The target was a DUF1805 domain-containing protein from Archaea.

Target sequence: MLIEQIPLENGCVLGLRFEMQKYPLLVIRAEKGFLMCGYLNISAAEALGDTAAKVKGVQNFEDMLKTTVVEVTKFAGELGIEIGMTGREAMEKMC

Starting minibinder sequence: MSMEEAKDMFYKMEKQVAEVDKELLKAFEEILNGLIADVNGLSEKEKTDENAAPLFSKHTIFFFYAAVEIMKRNS

Structure prediction before any mutation:
């Protein structure tokens, strides 16, 4: 397991990495919400009332920030997070 | 993901948490017990791979919340 602080323009966020068989399990957490990888189910985050966005096909935190968001929860949408944004843009709105 | 895949992923996560910090491991074990309780609360008909994926995600999210709080307290 790796825990890493990641500086962004609007704040510092916390990355969490678990090694798996082929692709790592990755999450980046900000004050208001988090960005998840393809292992995690957006509907679970929605049911919990979370502010969350999802990217797919990522192998590290930099990939997560460069890759486009493919799913958002309702509360992420209320922060102005949209499908098609980069993970970085979404994370900046959650700082 | 299947029930078996979810179990295997949590086992891998537990091993990795144990190598980092005892407080994080304690939080992970409490989360794992919650996952086990949720699975045991399903009827036999509800014990399906379709129901496993959301439970895996739910408890993984709970661990991330706990890990962030532990890191904030220790910084």
């Amino acid at each position: 397991m790796l825990i890493e602080q990641i500086p962004l323009e609007n704040g510092c966020v916390l990355g969490l990495r678990f090694e798996m068989q082929k692709y790592p399990l990755l999450v980046i957490r900000a004050e208001k919400g988090f960005l998840m990888c393809g292992y995690l189910n957006i509907s679970a985050a929605e049911a919990l009332g979370d502010t969350a966005a999802k990217v797919k096909g990522v192998q590290n935190f930099e990939d997560m920030l460069k890759t486009t968001v493919v799913e958002v929860t309702k509360f992420a949408g209320e922060l102005g997070i949209e499908i098609g944004m980069t993970g970085r843009e979404a994370m900046e709105k959650m700082c | 993901m299947s029930m078996e895949e979810a179990k295997d992923m949590f086992y891998k996560m537990e091993k990795q948490v144990a190598e980092v910090d005892k407080e994080l491991l304690k939080a992970f074990e409490e989360i794992l017990n919650g996952l086990i309780a949720d699975v045991n609360g399903l009827s036999e008909k509800e014990k399906t791979d379709e129901n496993a994926a959301p439970l895996f995600s739910k408890h993984t999210i709970f661990f991330f919340y706990a890990a962030v709080e532990i890191m904030k307290r220790n910084s």

All structures and effects on binding described here were computed from models of the complex rather than measured.

## Trial 1: S57→E and F64→D

Mutating S57→E and F64→D in binder helix 3 was predicted to weaken binding greatly. S57 had contacted target L40 and N41, while F64 had rested against target L16, F18, L25 and V27. The variant could not be placed reliably. Burying carboxylates among hydrophobic residues was a plausible cause, and the starting sequence remained the working design.

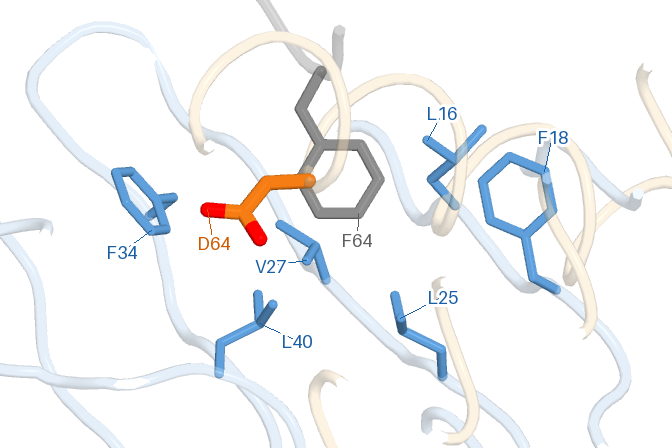
F64→D overlaid on the earlier pose, with the old side chain gray, the new one orange and target residues, including L16, F18, L25 and V27, blue. Only one of the repeated predictions is pictured each time, with dashes for its possible hydrogen bonds; the description keeps to bonds found in a majority of the models.

## Trial 2: M13→W and F63→I

The variant with M13→W and F63→I was expected to be a much weaker binder. M13 in helix 1 had touched target F18 and M20, and F63 in helix 3 had touched target M1, L16 and F18. No dependable complex emerged, perhaps because enlarging one side chain and shrinking the other spoiled their shared fit around target F18.

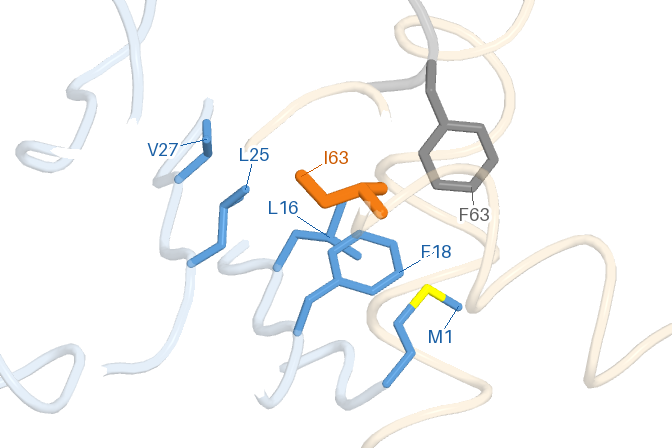
F63→I overlaid on the earlier pose near target M1, L16 and F18.

## Trial 3: F63→R and V68→I

Together, F63→R and V68→I gave a large predicted loss. The first introduced a charge facing target M1, L16 and F18, and the second added bulk beside target L14 and R29. Arginine was the more drastic change, but the binding mode became uncertain and the two effects could not be separated.

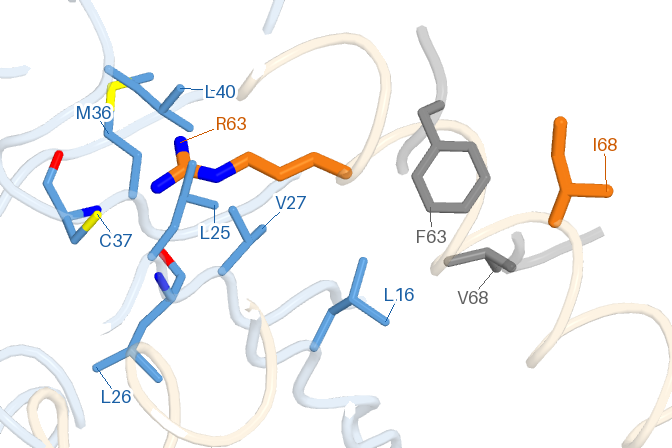
F63→R and V68→I overlaid on the earlier pose, with target L16, L25, V27 and L40.

## Trial 4: S57→E

On its own, S57→E was predicted to be very harmful. The serine had fitted against target L40 and N41 and formed a hydrogen bond to the latter's backbone. Glutamate, which left the complex poorly defined, was probably too long for that close approach. This mutation alone could have accounted for the loss in trial 1.

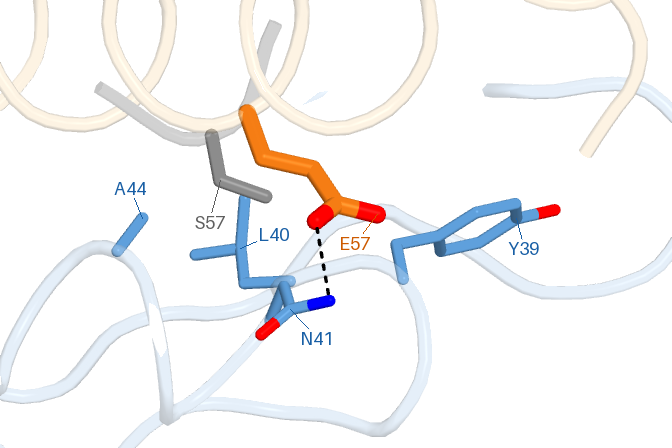
S57→E beside target Y39, L40, N41 and A44.

## Trial 5: M1→F

A large predicted loss followed M1→F at the binder's N-terminus. Both methionine and phenylalanine only grazed target Y39, so the contacts did not explain the result.

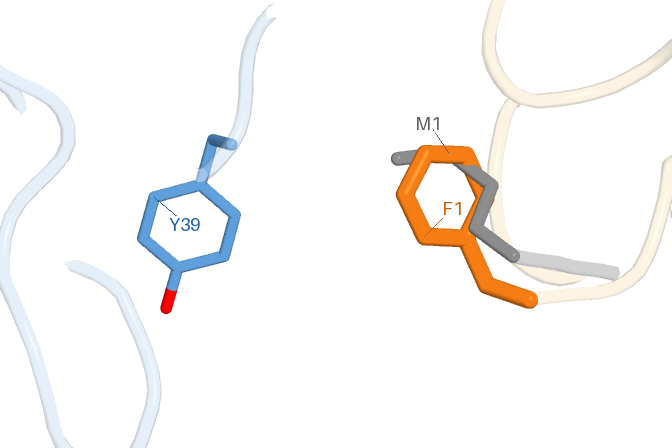
Binder M1→F near target Y39.

## Trial 6: F63→V and V68→M

Combining F63→V with V68→M was predicted to weaken binding sharply. Valine may have fallen short of target M1, L16 and F18, which the ring had reached, while methionine may have crowded target L14 and R29. Without a trustworthy model of the complex, neither explanation could be singled out.

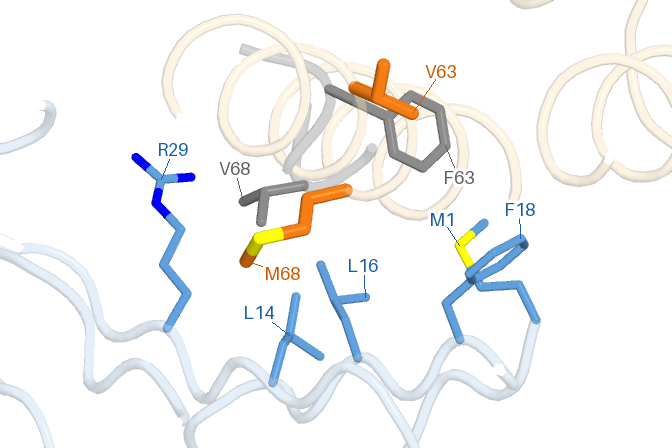
F63→V and V68→M with target M1, L14, L16, F18 and R29.

## Trial 7: N33→E and F62→K

The pair N33→E and F62→K was predicted to be harmless, leaving binding about the same. Position 33 in helix 2 made no consistent target contact before or after. K62 gave up the contact F62 had made with target L48, and binder S57 no longer packed against target N41. These contacts appeared dispensable, but with no predicted gain the mutations were not kept.

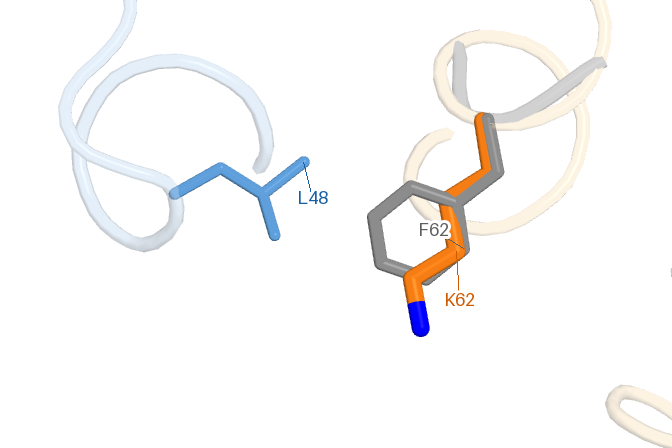
F62→K beside target L48.

## Trial 8: T60→W and F64→V

With T60→W and F64→V, the design was expected to be a far weaker binder. T60 had lain against target L25 and L40, one helical turn from F64, which also touched target L25. The variant had no reliable placement. Tryptophan may have been too bulky for the threonine's space, although this trial did not isolate it.

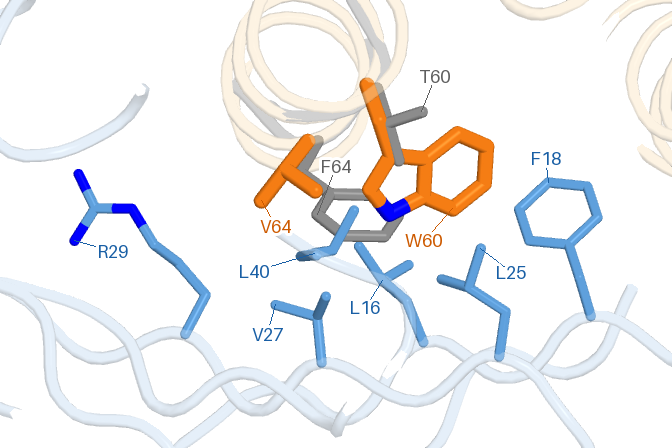
T60→W and F64→V among target L16, F18, L25, V27, R29 and L40.

## Trial 9: I61→R and F63→R

Introducing I61→R and F63→R was predicted to be highly harmful. I61 had nestled against target F34, A45 and L48, while F63 faced the patch around target L16 and F18. The binding mode became unclear, plausibly because these nonpolar surfaces offered little to compensate for burying a charge.

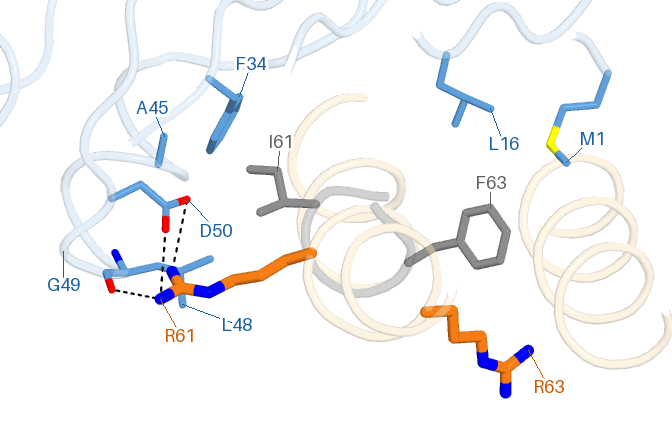
I61→R and F63→R with target M1, L16, F34, A45 and L48.

## Trial 10: M9→T

The helix 1 mutation M9→T produced a large predicted loss. Methionine had reached target M20 and Y39, whereas the threonine variant yielded no convincing complex. A short, polar side chain probably could not cover the same surface, and its β-branching may also have suited the helix less well.

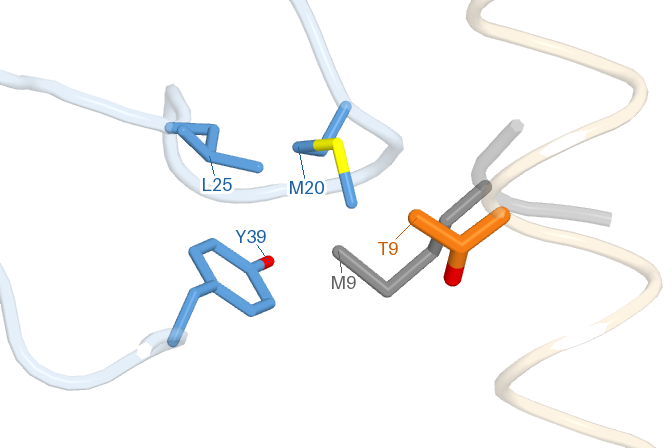
M9→T near target M20, L25 and Y39.

## Trial 11: Q16→Y

Q16→Y was predicted to weaken binding severely. From helix 1, the glutamine had contacted target M1, F18 and E19 and formed hydrogen bonds to the target backbone at M1 and E19. The variant's position was uncertain, suggesting that a rigid phenol could not reproduce the bonding geometry of the flexible amide.

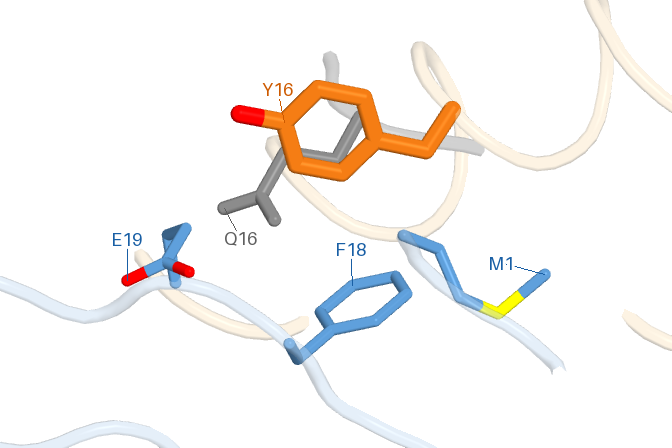
Q16→Y beside target M1, F18 and E19.

## Trial 12: L24→E

The L24→E variant was expected to be a much weaker binder. This helix 2 leucine had only brushed target M1 and I3, so direct contacts did little to explain why no dependable complex was found. A charge here might have disturbed the hydrophobic edge of the interface or the binder's own packing.

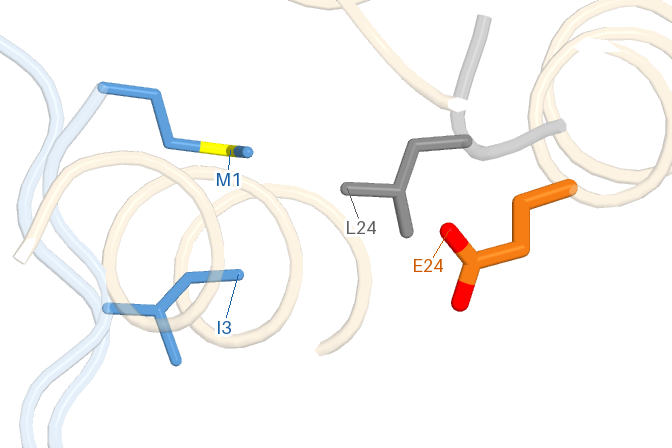
L24→E overlaid on the earlier pose near target M1 and I3.

## Trial 13: S57→L

A large predicted loss accompanied S57→L. Leucine lacked a hydroxyl to bond with the backbone of target N41, and the binder could not be positioned with confidence. Since charged and nonpolar replacements had both fared badly, the site appeared to favor a small hydrogen-bonding residue.

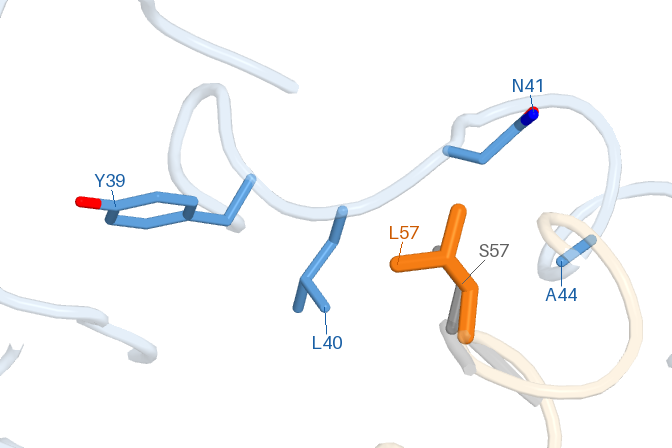
S57→L overlaid on the earlier pose near target Y39, L40, N41 and A44.

## Trial 14: F56→N

In helix 3, F56→N was predicted to be very harmful. The ring had covered target L25 and L40, and the variant had no well-defined binding mode. Asparagine, smaller and polar, was probably a poor partner for these leucines.

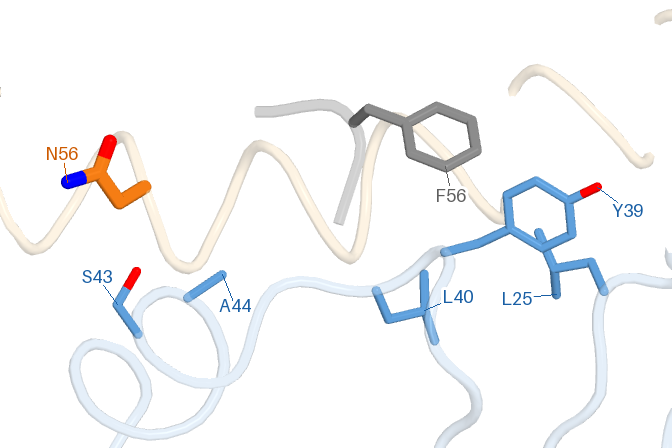
F56→N overlaid on the earlier pose near target L25, Y39 and L40.

## Trial 15: M13→H and I61→W

Pairing M13→H with I61→W was predicted to weaken binding greatly. Histidine brought polarity to where methionine had met target F18 and M20, and tryptophan added bulk where isoleucine had met target F34, A45 and L48. Either could have explained the lack of a reliable complex. The working design was still the starting sequence.

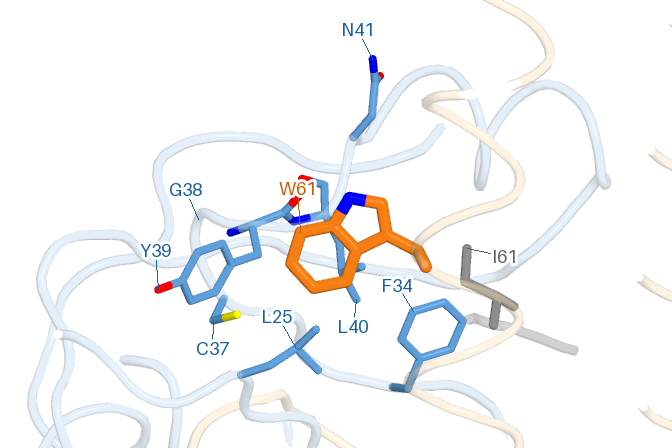
I61→W overlaid on the earlier pose, with target L25, F34, Y39 and L40.

## Trial 16: M9→F

M9→F left predicted binding essentially unchanged. Phenylalanine preserved the contacts with target M20 and Y39 and added target Q21, while binder M13 reached target L25. Set against the threonine result, this suggested that position 9 needed a sizeable hydrophobic side chain but tolerated different shapes. The mutation was not carried forward.

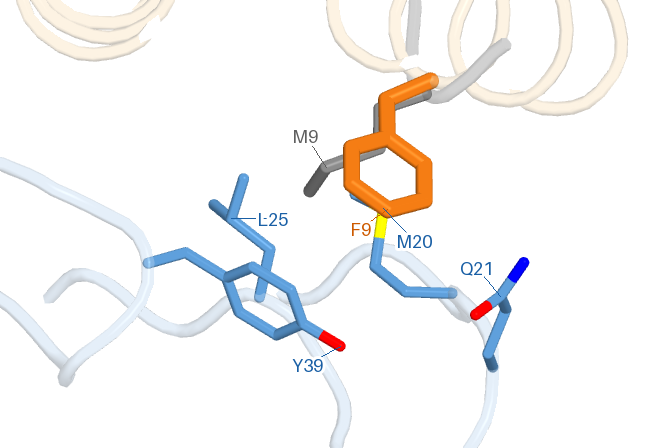
M9→F with target M20, Q21, L25 and Y39.

## Trial 17: P54→M and V68→D

Together, P54→M and V68→D were predicted to strengthen binding greatly. Proline had made only glancing contact with target N41 and A44, whereas methionine settled against S43 and A44 in a target helix. Further along binder helix 3, D68 lost the valine's contact with target L14 but formed a salt bridge with target R29. Binder M13 also gained contact with target L25, and I61 with target A44.

Better packing and charge pairing were both plausible contributors, and neither mutation was tested alone. Both entered the working design.

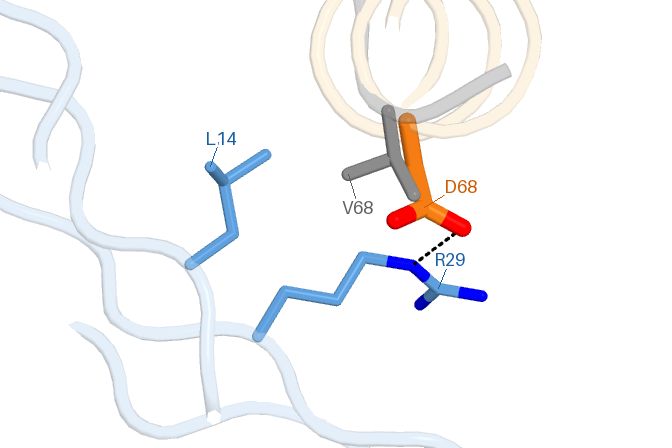
V68→D beside target L14 and R29.

## Trial 18: M13→F and M71→E

Adding M13→F and M71→E to the new working design caused a large predicted loss. M13 had fitted among target F18, M20 and L25, and M71 had touched target I3. The variant could not be placed reliably, perhaps because the ring was too rigid for the first site or the charge unsuited to the second. Neither mutation was retained.

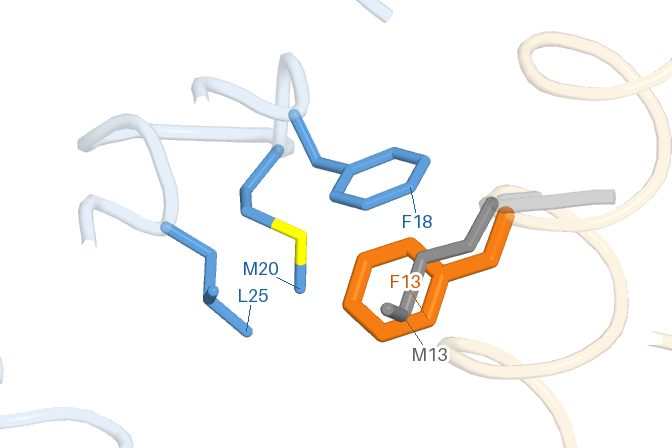
M13→F among target F18, M20 and L25.

## Trial 19: F64→V

The single mutation F64→V was predicted to be helpful. Phenylalanine had contacted target L16, L25, V27 and L40, whereas valine sat against target V27 and R29. Elsewhere, binder K58 gained contact with target A44, F63 with target L16, and D68 with target L14. The smaller side chain may have let helix 3 settle more evenly, and it was kept.

This result pointed toward T60→W as the cause of the loss in trial 8, although that variant also lacked M54 and D68.

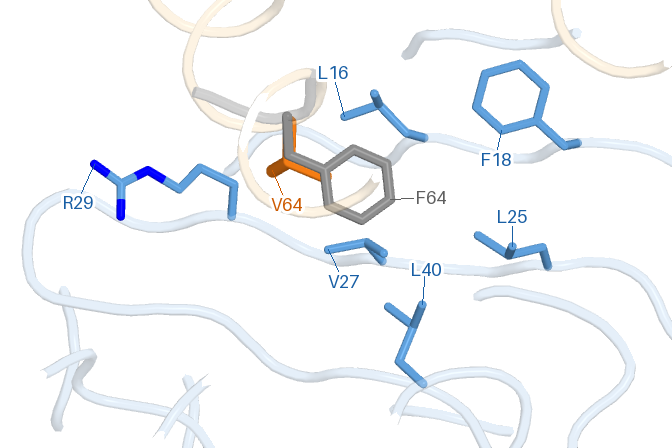
F64→V among target L16, F18, L25, V27, R29 and L40.

## The final design and what the predictions favored

The best design carried P54→M, F64→V and V68→D. Its interface was modelled with confidence, and it was expected to be a much stronger binder than the starting design.

Final sequence: MSMEEAKDMFYKMEKQVAEVDKELLKAFEEILNGLIADVNGLSEKEKTDENAAMLFSKHTIFFVYAADEIMKRNS

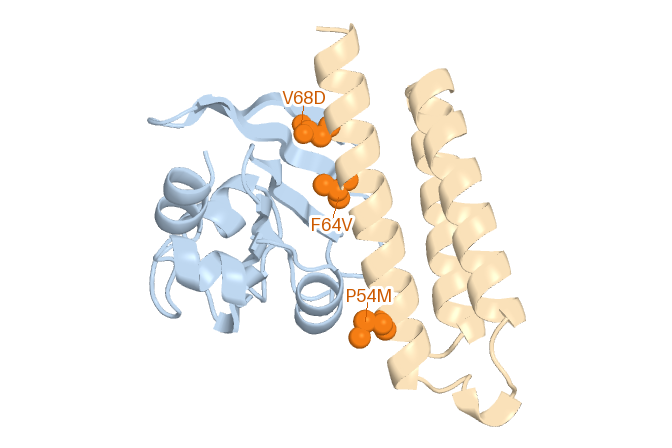
The final complex, with the target pale blue, the binder pale orange and the side chains that differ from the start as orange spheres.

The predictions favored a largely hydrophobic helix 3 with side chains closely matched in size to the target surface. Binder F56 and T60 covered target L25 and L40, I61 met target F34, A44, A45 and L48, and an aromatic F63 met target M1, L16 and F18. Methionine at 54 and aspartate at 68 were favored as a pair, the latter opposite target R29, and alongside them valine was preferred to phenylalanine at 64. Binder Y65 formed a hydrogen bond with target D50 and K72 a salt bridge with target E31, although neither position was varied.

On helix 1, the predictions favored methionine or phenylalanine at 9, against target M20 and Y39. Hydrogen bonds to the target backbone appeared best served by keeping glutamine at binder position 16 and, on helix 3, a small serine at 57.

The predictions argued against larger residues at binder position 57, short polar ones at 9 or 56, tyrosine at 16, glutamate at 24 and, for unexplained reasons, phenylalanine at 1. Replacing M13, T60, I61, F63 or M71 was also disfavored, though only in paired mutations. Overall, new charges fared poorly where they faced hydrophobic patches, and were accepted at peripheral positions such as 33 and 62 or opposite a complementary target charge.